Biochemist: The target is a type II toxin-antitoxin RelE/ParE family toxin from an unclassified Asticcacaulis, possibly just one domain. Its sequence is: MTAKLLAQARADMRQAFNFIRAENPQAADNLITAIQKSISLIETKPFIGRFDPEDNTREWSIPRWPYVIVYRVRGENIDVLRVWHTRRDRFSDN

The starting binder is a nanobody, numbered sequentially along its chain: QVQLVESGGGLVQAGGSLRLSCAASRSISNFLLMGWYRQAPGKQRELVADIWMGGITNYADSVKGRFTIARDNAKNTAYLQMNSLKPEDTAVYYCNAEDAENPDEELWGQGTQVTVSS

A model of the two together, with the target as the first chain:
């Protein structure tokens, strides 16, 4: 299966990268690498993420990072919908 | 000031191949991404492919399986290999980049024409 970053996921990644890079450029680089590894895992094991039946989406927590990948399996394709921070976005705390 | 210089466009018959190159005037090792957009007459510019720091690649559905993007940090260049070209691929192709050290700069090439005849 092949994953595609939808527009919002690409924007999420840019925002996370730039936010972290302002304080720690090496950590920002490491986040992108961690995202790549997680996307590769999802491509080989599409159903590994926690299923949300209400939205028909799956979530994969990126190991050792406070970020989750939200994705959807569509036939032979995987749509990466979001890459968001667990503390902020997950609580919907606004 | 960074410049992006595109090359490799031209006229090709359907089913043929072209390789686009985008050479940067400085090191691309700190670029978050490089990629191509294309614009056909009367249409909006669309993302064709990009490649991110760390190797993540992204492709438009219309080119998936036919186009391959790569970057070579040693040569400060990104490449778009375009195989199995179709008349629908006819457009001006623009190289785009985002330099992590200068995120406010919009980095675009001048564009290269790709024309695919039937």
């Amino acid at each position: 299966m092949t994953a595609k970053l939808l527009a919002q996921a690409r924007a999420d990644m840019r925002q996370a990268f730039n936010f972290i890079r302002a304080e720690n450029p090496q950590a920002a680089d490491n986040l992108i690498t961690a995202i790549q590894k997680s996307i590769s895992l999802i491509e080989t094991k599409p159903f590994i993420g926690r299923f949300d039946p209400e939205d028909n989406t799956r979530e994969w927590s990126i190991p050792r990072w406070p970020y989750v990948i939200v994705y959807r399996v569509r036939g032979e394709n995987i749509d990466v919908l979001r890459v968001w921070h667990t503390r902020r976005d997950r609580f919907s705390d606004n | 000031q960074v410049q992006l210089v595109e090359s490799g466009g031209g006229l090709v018959q359907a089913g043929g191949s072209l390789r686009l190159s985008c050479a940067a005037s400085r090191s691309i090792s700190n670029f978050l991404l490089m990629g191509w957009y294309r614009q056909a007459p009367g249409k909006q510019r669309e993302l064709v492919a990009d490649i991110w720091m760390g190797g993540i690649t992204n492709y438009a559905d219309s080119v998936k399986g036919r186009f391959t993007i790569a970057r070579d940090n040693a040569k400060n260049t990104a490449y778009l290999q375009m195989n199995s070209l179709k008349p629908e691929d006819t457009a001006v192709y623009y190289c785009n980049a985002e330099d992590a050290e200068n995120p406010d700069e919009e980095l675009w090439g001048q564009g290269t024409q790709v024309t695919v005849s039937s």

Where do they meet?

Structural biologist: Mainly on the target's helices, where hydrophobic Met13, Phe17 and Ile32 lie among Arg10, Arg14, Arg21, Asp29 and Gln36. A strand adds Lys4 and Leu5. The structures and every change in binding are computed, with no measurement to confirm them.

Biochemist: If we swap the binder's leucine 32 to phenylalanine, tyrosine 59 to phenylalanine and glutamate 98 to aspartate, should we expect improvement?

Structural biologist: No, expect a large decline. Originally, Leu32 in CDR1 rests against the target's Phe17 and Ile32, Tyr59 in CDR2 grazes its Lys4, and Glu98 in CDR3 forms a salt bridge with its Arg14. Shorter aspartate might struggle to reach, but the new complex is too uncertain to blame any one swap.

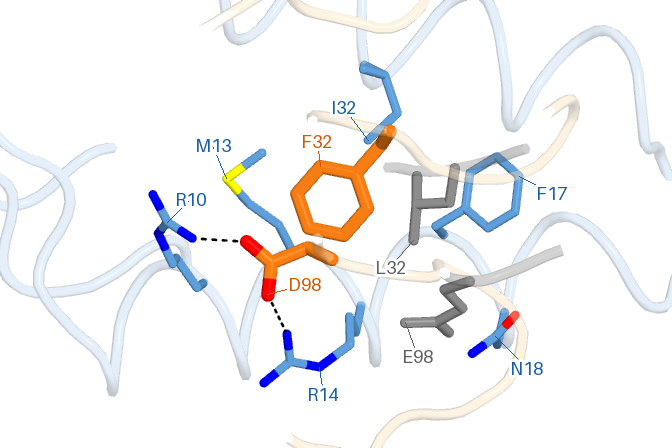
Leucine 32 to phenylalanine and glutamate 98 to aspartate near the target's Arg14, Phe17 and Ile32, with old side chains gray, new ones orange and target residues blue. Here and below, any dashes link polar atoms that lie close in one sampled model; the text goes by what most predictions agree on, which may be fewer bonds.

Biochemist: True or false: swapping leucine 33 to isoleucine and glycine 55 to tyrosine changes binding very little.

Structural biologist: False; predicted binding deteriorates sharply. The original residues only brush the target, Leu33 at Arg14 and Gly55 at Gln36. No reliable placement emerges for this design, and such faint contacts don't explain the loss.

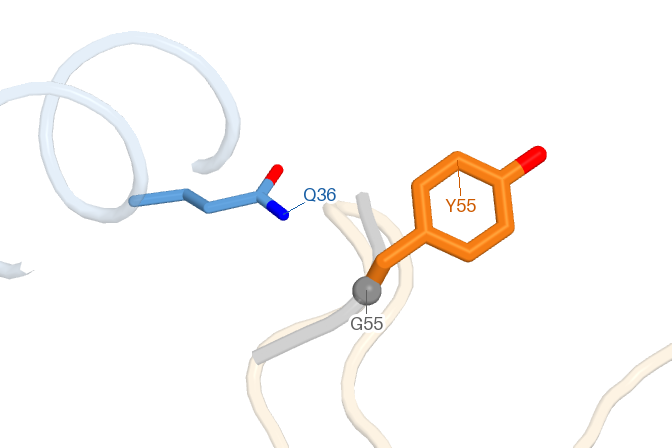
Glycine 55 to tyrosine, with the target's Gln36.

Biochemist: Is binding lost with leucine 32 to methionine, methionine 53 to phenylalanine and glutamate 98 to aspartate?

Structural biologist: Yes, it is predicted to fall steeply. Met53 in CDR2 lies against the target's Phe17 and Asp29, so this design alters two residues touching Phe17 and shortens Arg14's partner. With no dependable model of the complex, the effects can't be separated.

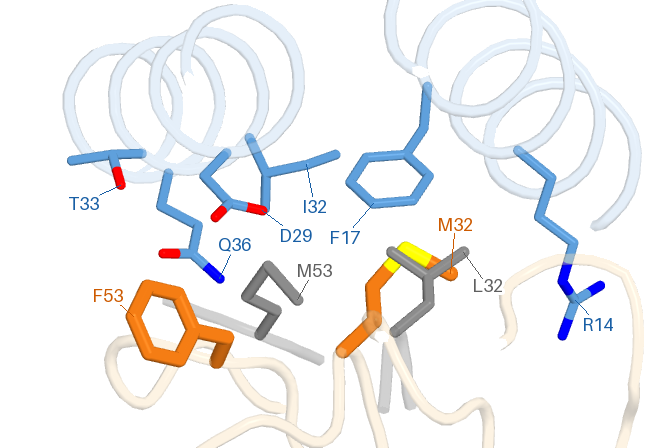
Methionine 53 to phenylalanine and leucine 32 to methionine, with the target's Phe17, Asp29 and Ile32.

Biochemist: I only have budget for designs that improve binding. Does glycine 54 to alanine qualify?

Structural biologist: It qualifies; predicted binding goes up. Gly54 in CDR2 makes a backbone hydrogen bond to the target's Gln36. Alanine instead nestles against Gln36 and the target's Ile32, so the added methyl probably covers a little more hydrophobic surface. This becomes the working design.

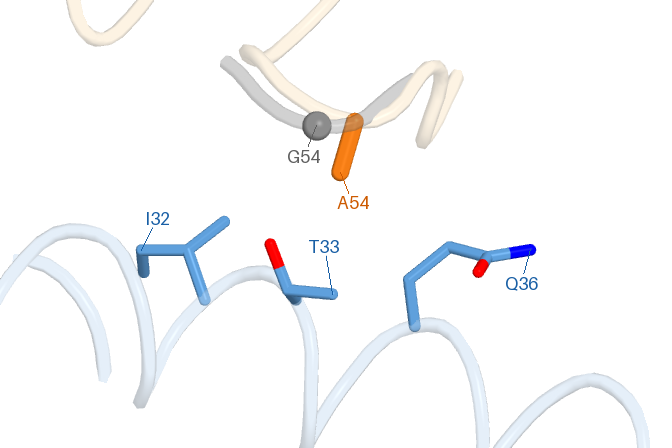
Glycine 54 to alanine, with the target's Ile32, Thr33 and Gln36.

Biochemist: Should we expect a gain from adding glycine 55 to aspartate and aspartate 104 to glycine?

Structural biologist: Yes, improvement is expected. Position 55 has no lasting target contact either way, and 104 in CDR3 goes from none to skimming Asn18. Nearby, however, the binder's Pro103 now meets Asn18, and its Glu106 forms a salt bridge with Arg14. Glycine may let the loop settle closer, though neither swap is tested alone. Both join the working design.

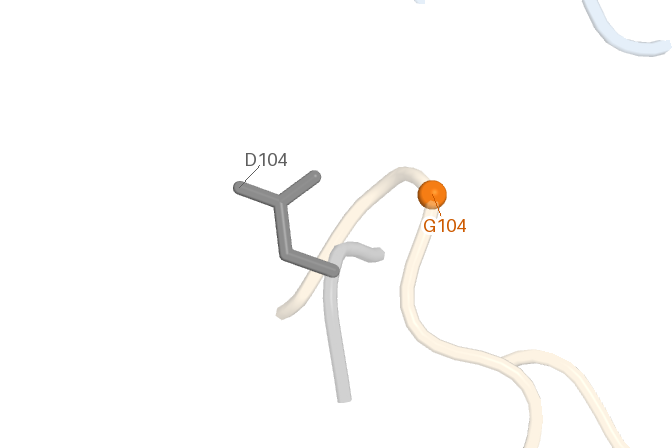
Aspartate 104 to glycine, with no target residue near enough to draw.

Biochemist: True or false: leucine 32 to aspartate, methionine 53 to isoleucine and glutamate 106 to tryptophan make little difference.

Structural biologist: False; modelled binding is far weaker, and the nanobody docks differently. Position 32 loses the target's Arg14, Phe17 and Ile32. Position 53 trades close contact with Phe17, Asp29 and Ile32 for glancing touches, and 106 loses its salt bridge. Charged aspartate plausibly suits that hydrophobic patch poorly, but all three swaps could contribute.

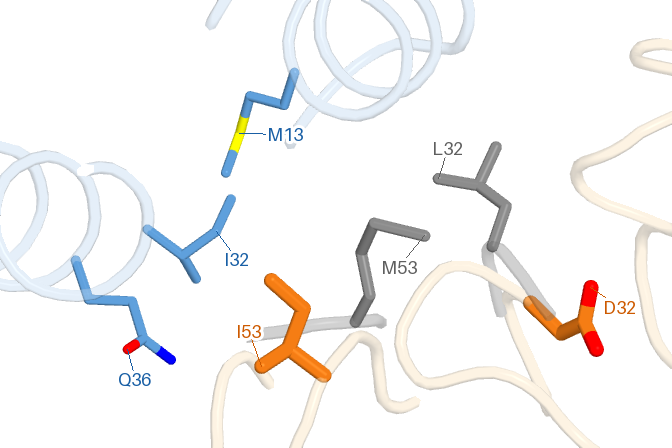
Methionine 53 to isoleucine and leucine 32 to aspartate, with the old binder laid onto the new pose beside the target's Met13, Ile32 and Gln36.

Biochemist: Do we lose binding with tryptophan 52 to methionine and asparagine 58 to serine?

Structural biologist: Yes, the predicted loss is large. In CDR2, Trp52 spreads across the target's Arg10, Met13 and Arg14, while Asn58 hydrogen-bonds to the backbone of its Leu5. Smaller side chains may lack that coverage and reach, although the new arrangement is too uncertain to tell.

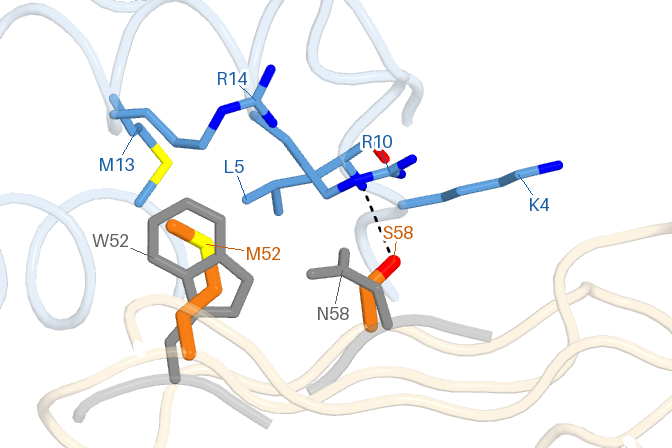
Tryptophan 52 to methionine and asparagine 58 to serine, with the target's Leu5, Arg10, Met13 and Arg14.

Biochemist: Does aspartate 99 to leucine earn a place in my budget?

Structural biologist: It doesn't; computed binding goes down. Neither residue at this CDR3 position keeps hold of the target, but neighbouring Glu98 loses a hydrogen bond to the target's Asn18. Asp99 may help by shaping the loop.

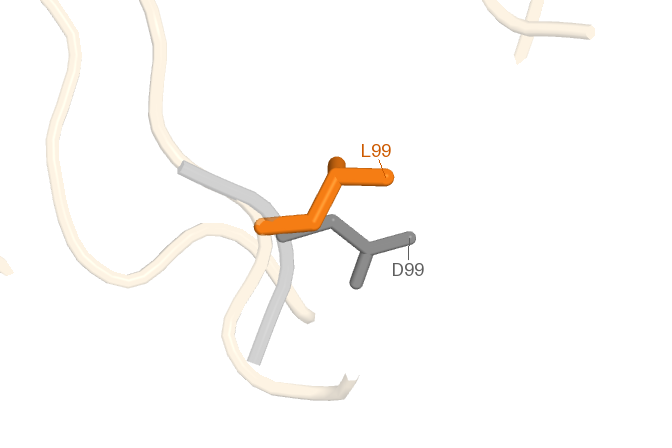
Aspartate 99 to leucine, with no target residue within drawing range.

Biochemist: If we introduce methionine 53 to leucine, alanine 100 to lysine and glutamate 106 to glutamine, should the binder improve?

Structural biologist: Yes, expect improvement. Ala100 in CDR3 touches the target's Phe17 and Arg21, with a backbone hydrogen bond to the latter. Lysine gives up that bond but touches both and reaches Asp29 for a salt bridge. Leu53 keeps Asp29 and Ile32 while releasing Phe17, and Gln106 no longer pairs with Arg14, which Pro103 now contacts. The new salt bridge is a plausible but unisolated cause. All three enter the working design.

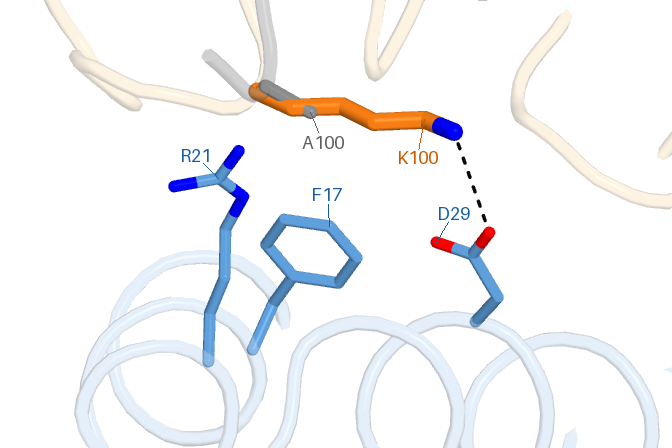
Alanine 100 to lysine, with the target's Phe17, Arg21 and Asp29.

Biochemist: True or false: aspartate 50 to tyrosine, leucine 53 to phenylalanine and asparagine 58 to tryptophan leave binding much the same.

Structural biologist: False; it is predicted to deteriorate badly, with a different docking. Position 50 in CDR2 abandons a salt bridge with the target's Arg10 for Phe17 and Asp29. Position 53 moves to Leu5, Met13 and Gln36, and 58 leaves Leu5 for Phe17, Asn18 and Arg21. The rings find partners, but apparently can't replace the original polar anchors.

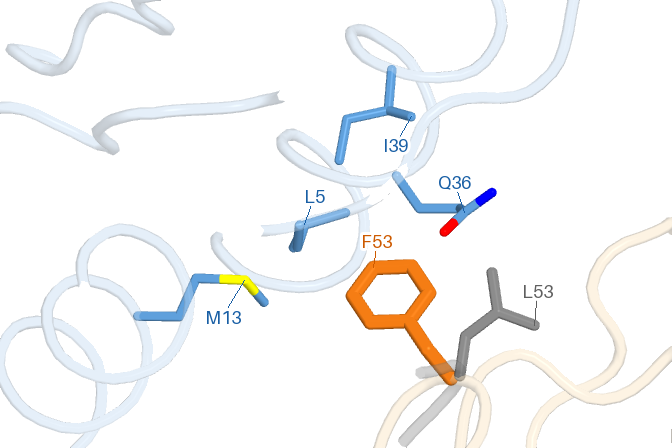
Leucine 53 to phenylalanine, with the old binder laid onto the new pose beside the target's Leu5, Met13, Gln36 and Ile39.

Biochemist: Is binding lost with asparagine 58 to glutamate and glycine 104 to threonine?

Structural biologist: Yes, it drops heavily in the prediction. Glu58 preserves the hydrogen bond to the target's Leu5 backbone and adds contact with Lys4. Thr104 loses glycine's light touch on Arg14, and Pro103 lets go of Arg14 too. That suggests a disturbed CDR3, without clearing Glu58.

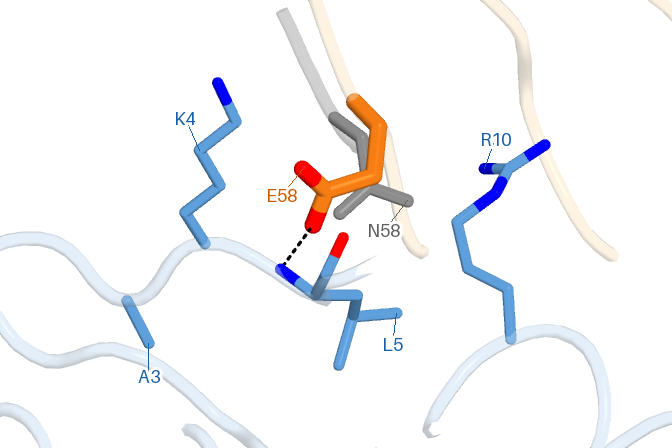
Asparagine 58 to glutamate, with the target's Lys4, Leu5 and Arg10.

Biochemist: On my budget, does leucine 32 to phenylalanine alone qualify?

Structural biologist: It doesn't; predicted binding goes far down. The ring keeps the target's Phe17 and Ile32 and adds Arg14, but the binder's Leu53 loses Asp29 and its Ala54 loses Thr33. I infer that leucine's particular shape lets CDR2 seat properly alongside it.

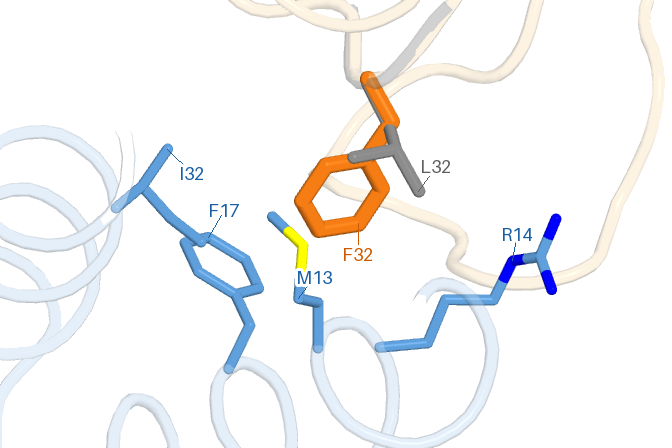
Leucine 32 to phenylalanine, with the old binder laid onto the new pose beside the target's Arg14, Phe17 and Ile32.

Biochemist: Should we expect improvement from lysine 100 to alanine and glutamate 101 to alanine?

Structural biologist: No, expect a decline. Ala100 recovers the backbone hydrogen bond to the target's Arg21 but forfeits the Asp29 salt bridge. Glu101 only skims Asn18 and Arg21, and alanine still skims Arg21, so the missing lysine seems the likelier cause.

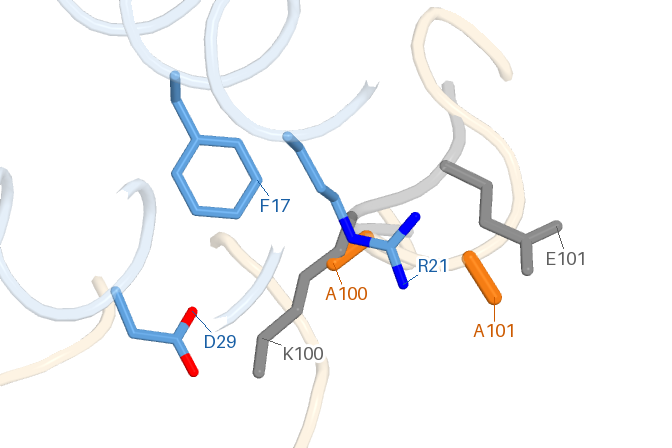
Lysine 100 to alanine and glutamate 101 to alanine, with the target's Phe17, Arg21 and Asp29.

Biochemist: True or false: leucine 32 to phenylalanine with glutamate 105 to valine hardly changes binding.

Structural biologist: False; computed binding is much worse. Position 105 in CDR3 stays off the target. Phe32 keeps leucine's partners, but CDR2 again loses contacts with Asp29 and Thr33, much as with phenylalanine alone.

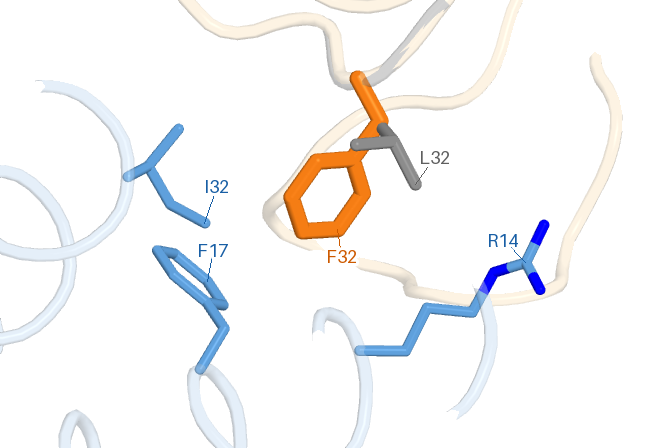
Leucine 32 to phenylalanine, with the old binder overlaid on the new pose near the target's Arg14, Phe17 and Ile32.

Biochemist: Does leucine 32 to tyrosine cost us binding?

Structural biologist: Yes, a great deal, by prediction. Tyrosine holds the target's Phe17 but loses its Ile32, as does the binder's Leu53. This larger, more polar ring seems unable to fit where leucine does.

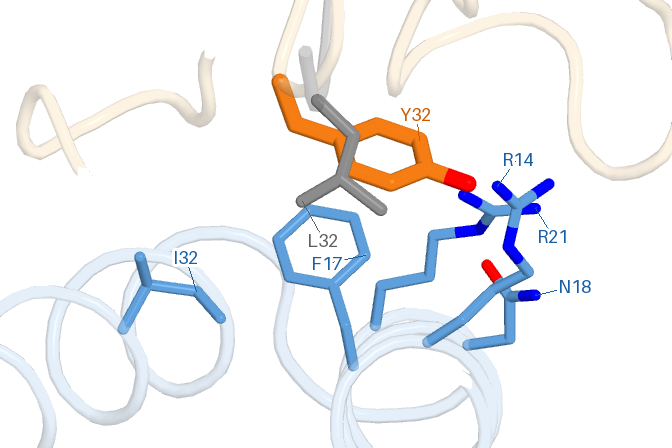
Leucine 32 to tyrosine, with the target's Arg14, Phe17 and Ile32.

Biochemist: Would leucine 53 to tyrosine, lysine 100 to valine and glycine 104 to leucine qualify for my budget?

Structural biologist: No; expected binding plunges. The design changes both residues contacting the target's Asp29, removing the positive charge, and puts bulk where glycine brushes Arg14. It yields no trustworthy complex, so the cause stays open.

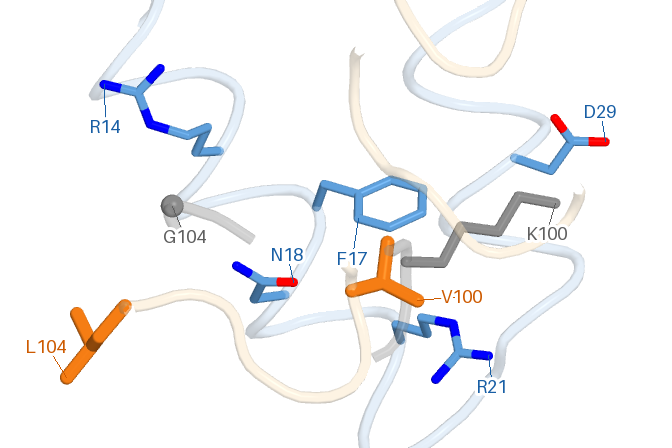
Lysine 100 to valine and glycine 104 to leucine, with the target's Arg14, Phe17, Arg21 and Asp29.

Biochemist: If we combine leucine 32 to phenylalanine with tyrosine 59 to valine, should we expect better binding?

Structural biologist: No, expect a steep decline. Val59 grazes the target's Lys4 just as tyrosine does. Phe32 adds Arg14, while Ala54 slips off Thr33 and Pro103 off Arg14. Phenylalanine by itself already gives a loss this marked, so valine's effect is unclear.

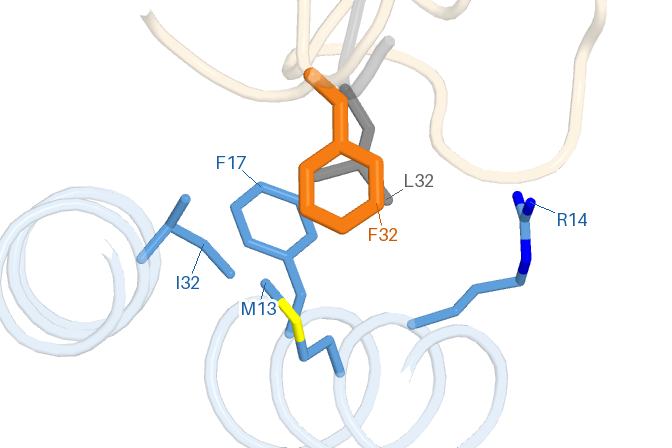
Leucine 32 to phenylalanine, with the target's Met13, Arg14, Phe17 and Ile32.

Biochemist: True or false: tyrosine 59 to leucine with lysine 100 to alanine changes binding very little.

Structural biologist: False; predicted binding weakens. Position 59 keeps its faint contact with the target's Lys4, while 100 again exchanges the Asp29 salt bridge for a backbone hydrogen bond to Arg21. Two declines sharing this swap support a role for lysine, though neither isolates it.

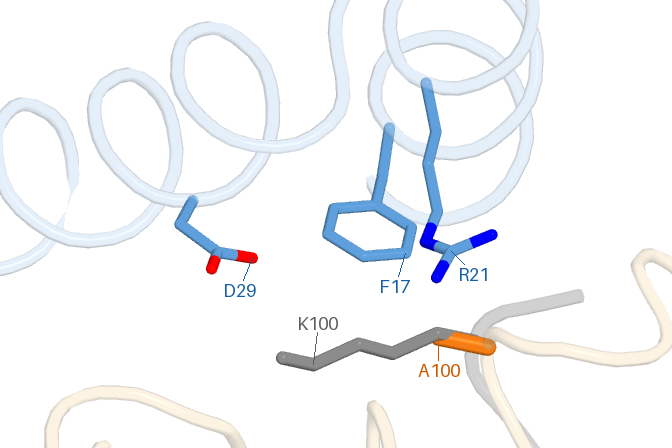
Lysine 100 to alanine, with the target's Phe17, Arg21 and Asp29.

Biochemist: Which design comes out best overall?

Structural biologist: The working design carrying Leu53, Ala54, Asp55, Lys100, Gly104 and Gln106. Its interface is confidently modelled, and its predicted binding is far better than the starting nanobody's. Its sequence is: QVQLVESGGGLVQAGGSLRLSCAASRSISNFLLMGWYRQAPGKQRELVADIWLADITNYADSVKGRFTIARDNAKNTAYLQMNSLKPEDTAVYYCNAEDKENPGEQLWGQGTQVTVSS

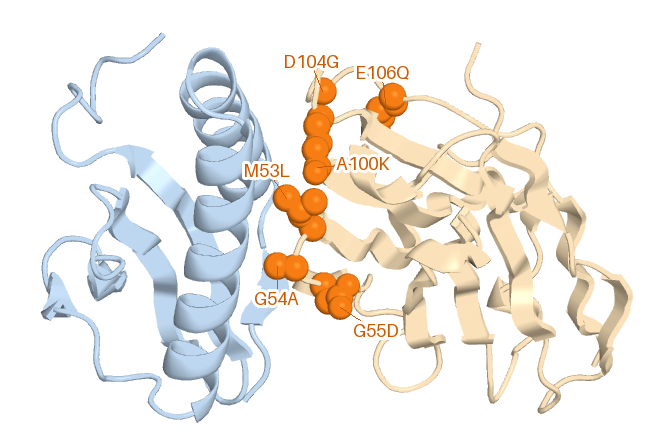
The whole final complex, with the target pale blue, the binder pale orange and side chains that differ from the start as orange spheres.

Biochemist: So what does this target want from a binder?

Structural biologist: The predictions favor modestly sized hydrophobic side chains around the target's Phe17 and Ile32: the binder's Leu32, Leu53 and Ala54. Trp52 supplies a broad ring over the target's Arg10 and Met13, and Ile56 covers Gln36.

Around them, the favored design matches charges, pairing binder Asp50 with target Arg10, Asp61 with Lys4, Glu98 with Arg14 and Lys100 with Asp29. Its Asn58 hydrogen-bonds to the Leu5 backbone, and Asp99 and Gly104 may help CDR3 lay Pro103 against Arg14 and Asn18.

The predictions argue most clearly against aromatic rings at 32, and also against leucine at 99. Rings at 53, replacing Trp52, Asn58 or Lys100, shortening Glu98 and enlarging Gly104 all look unfavorable too, though those swaps only appear in combination.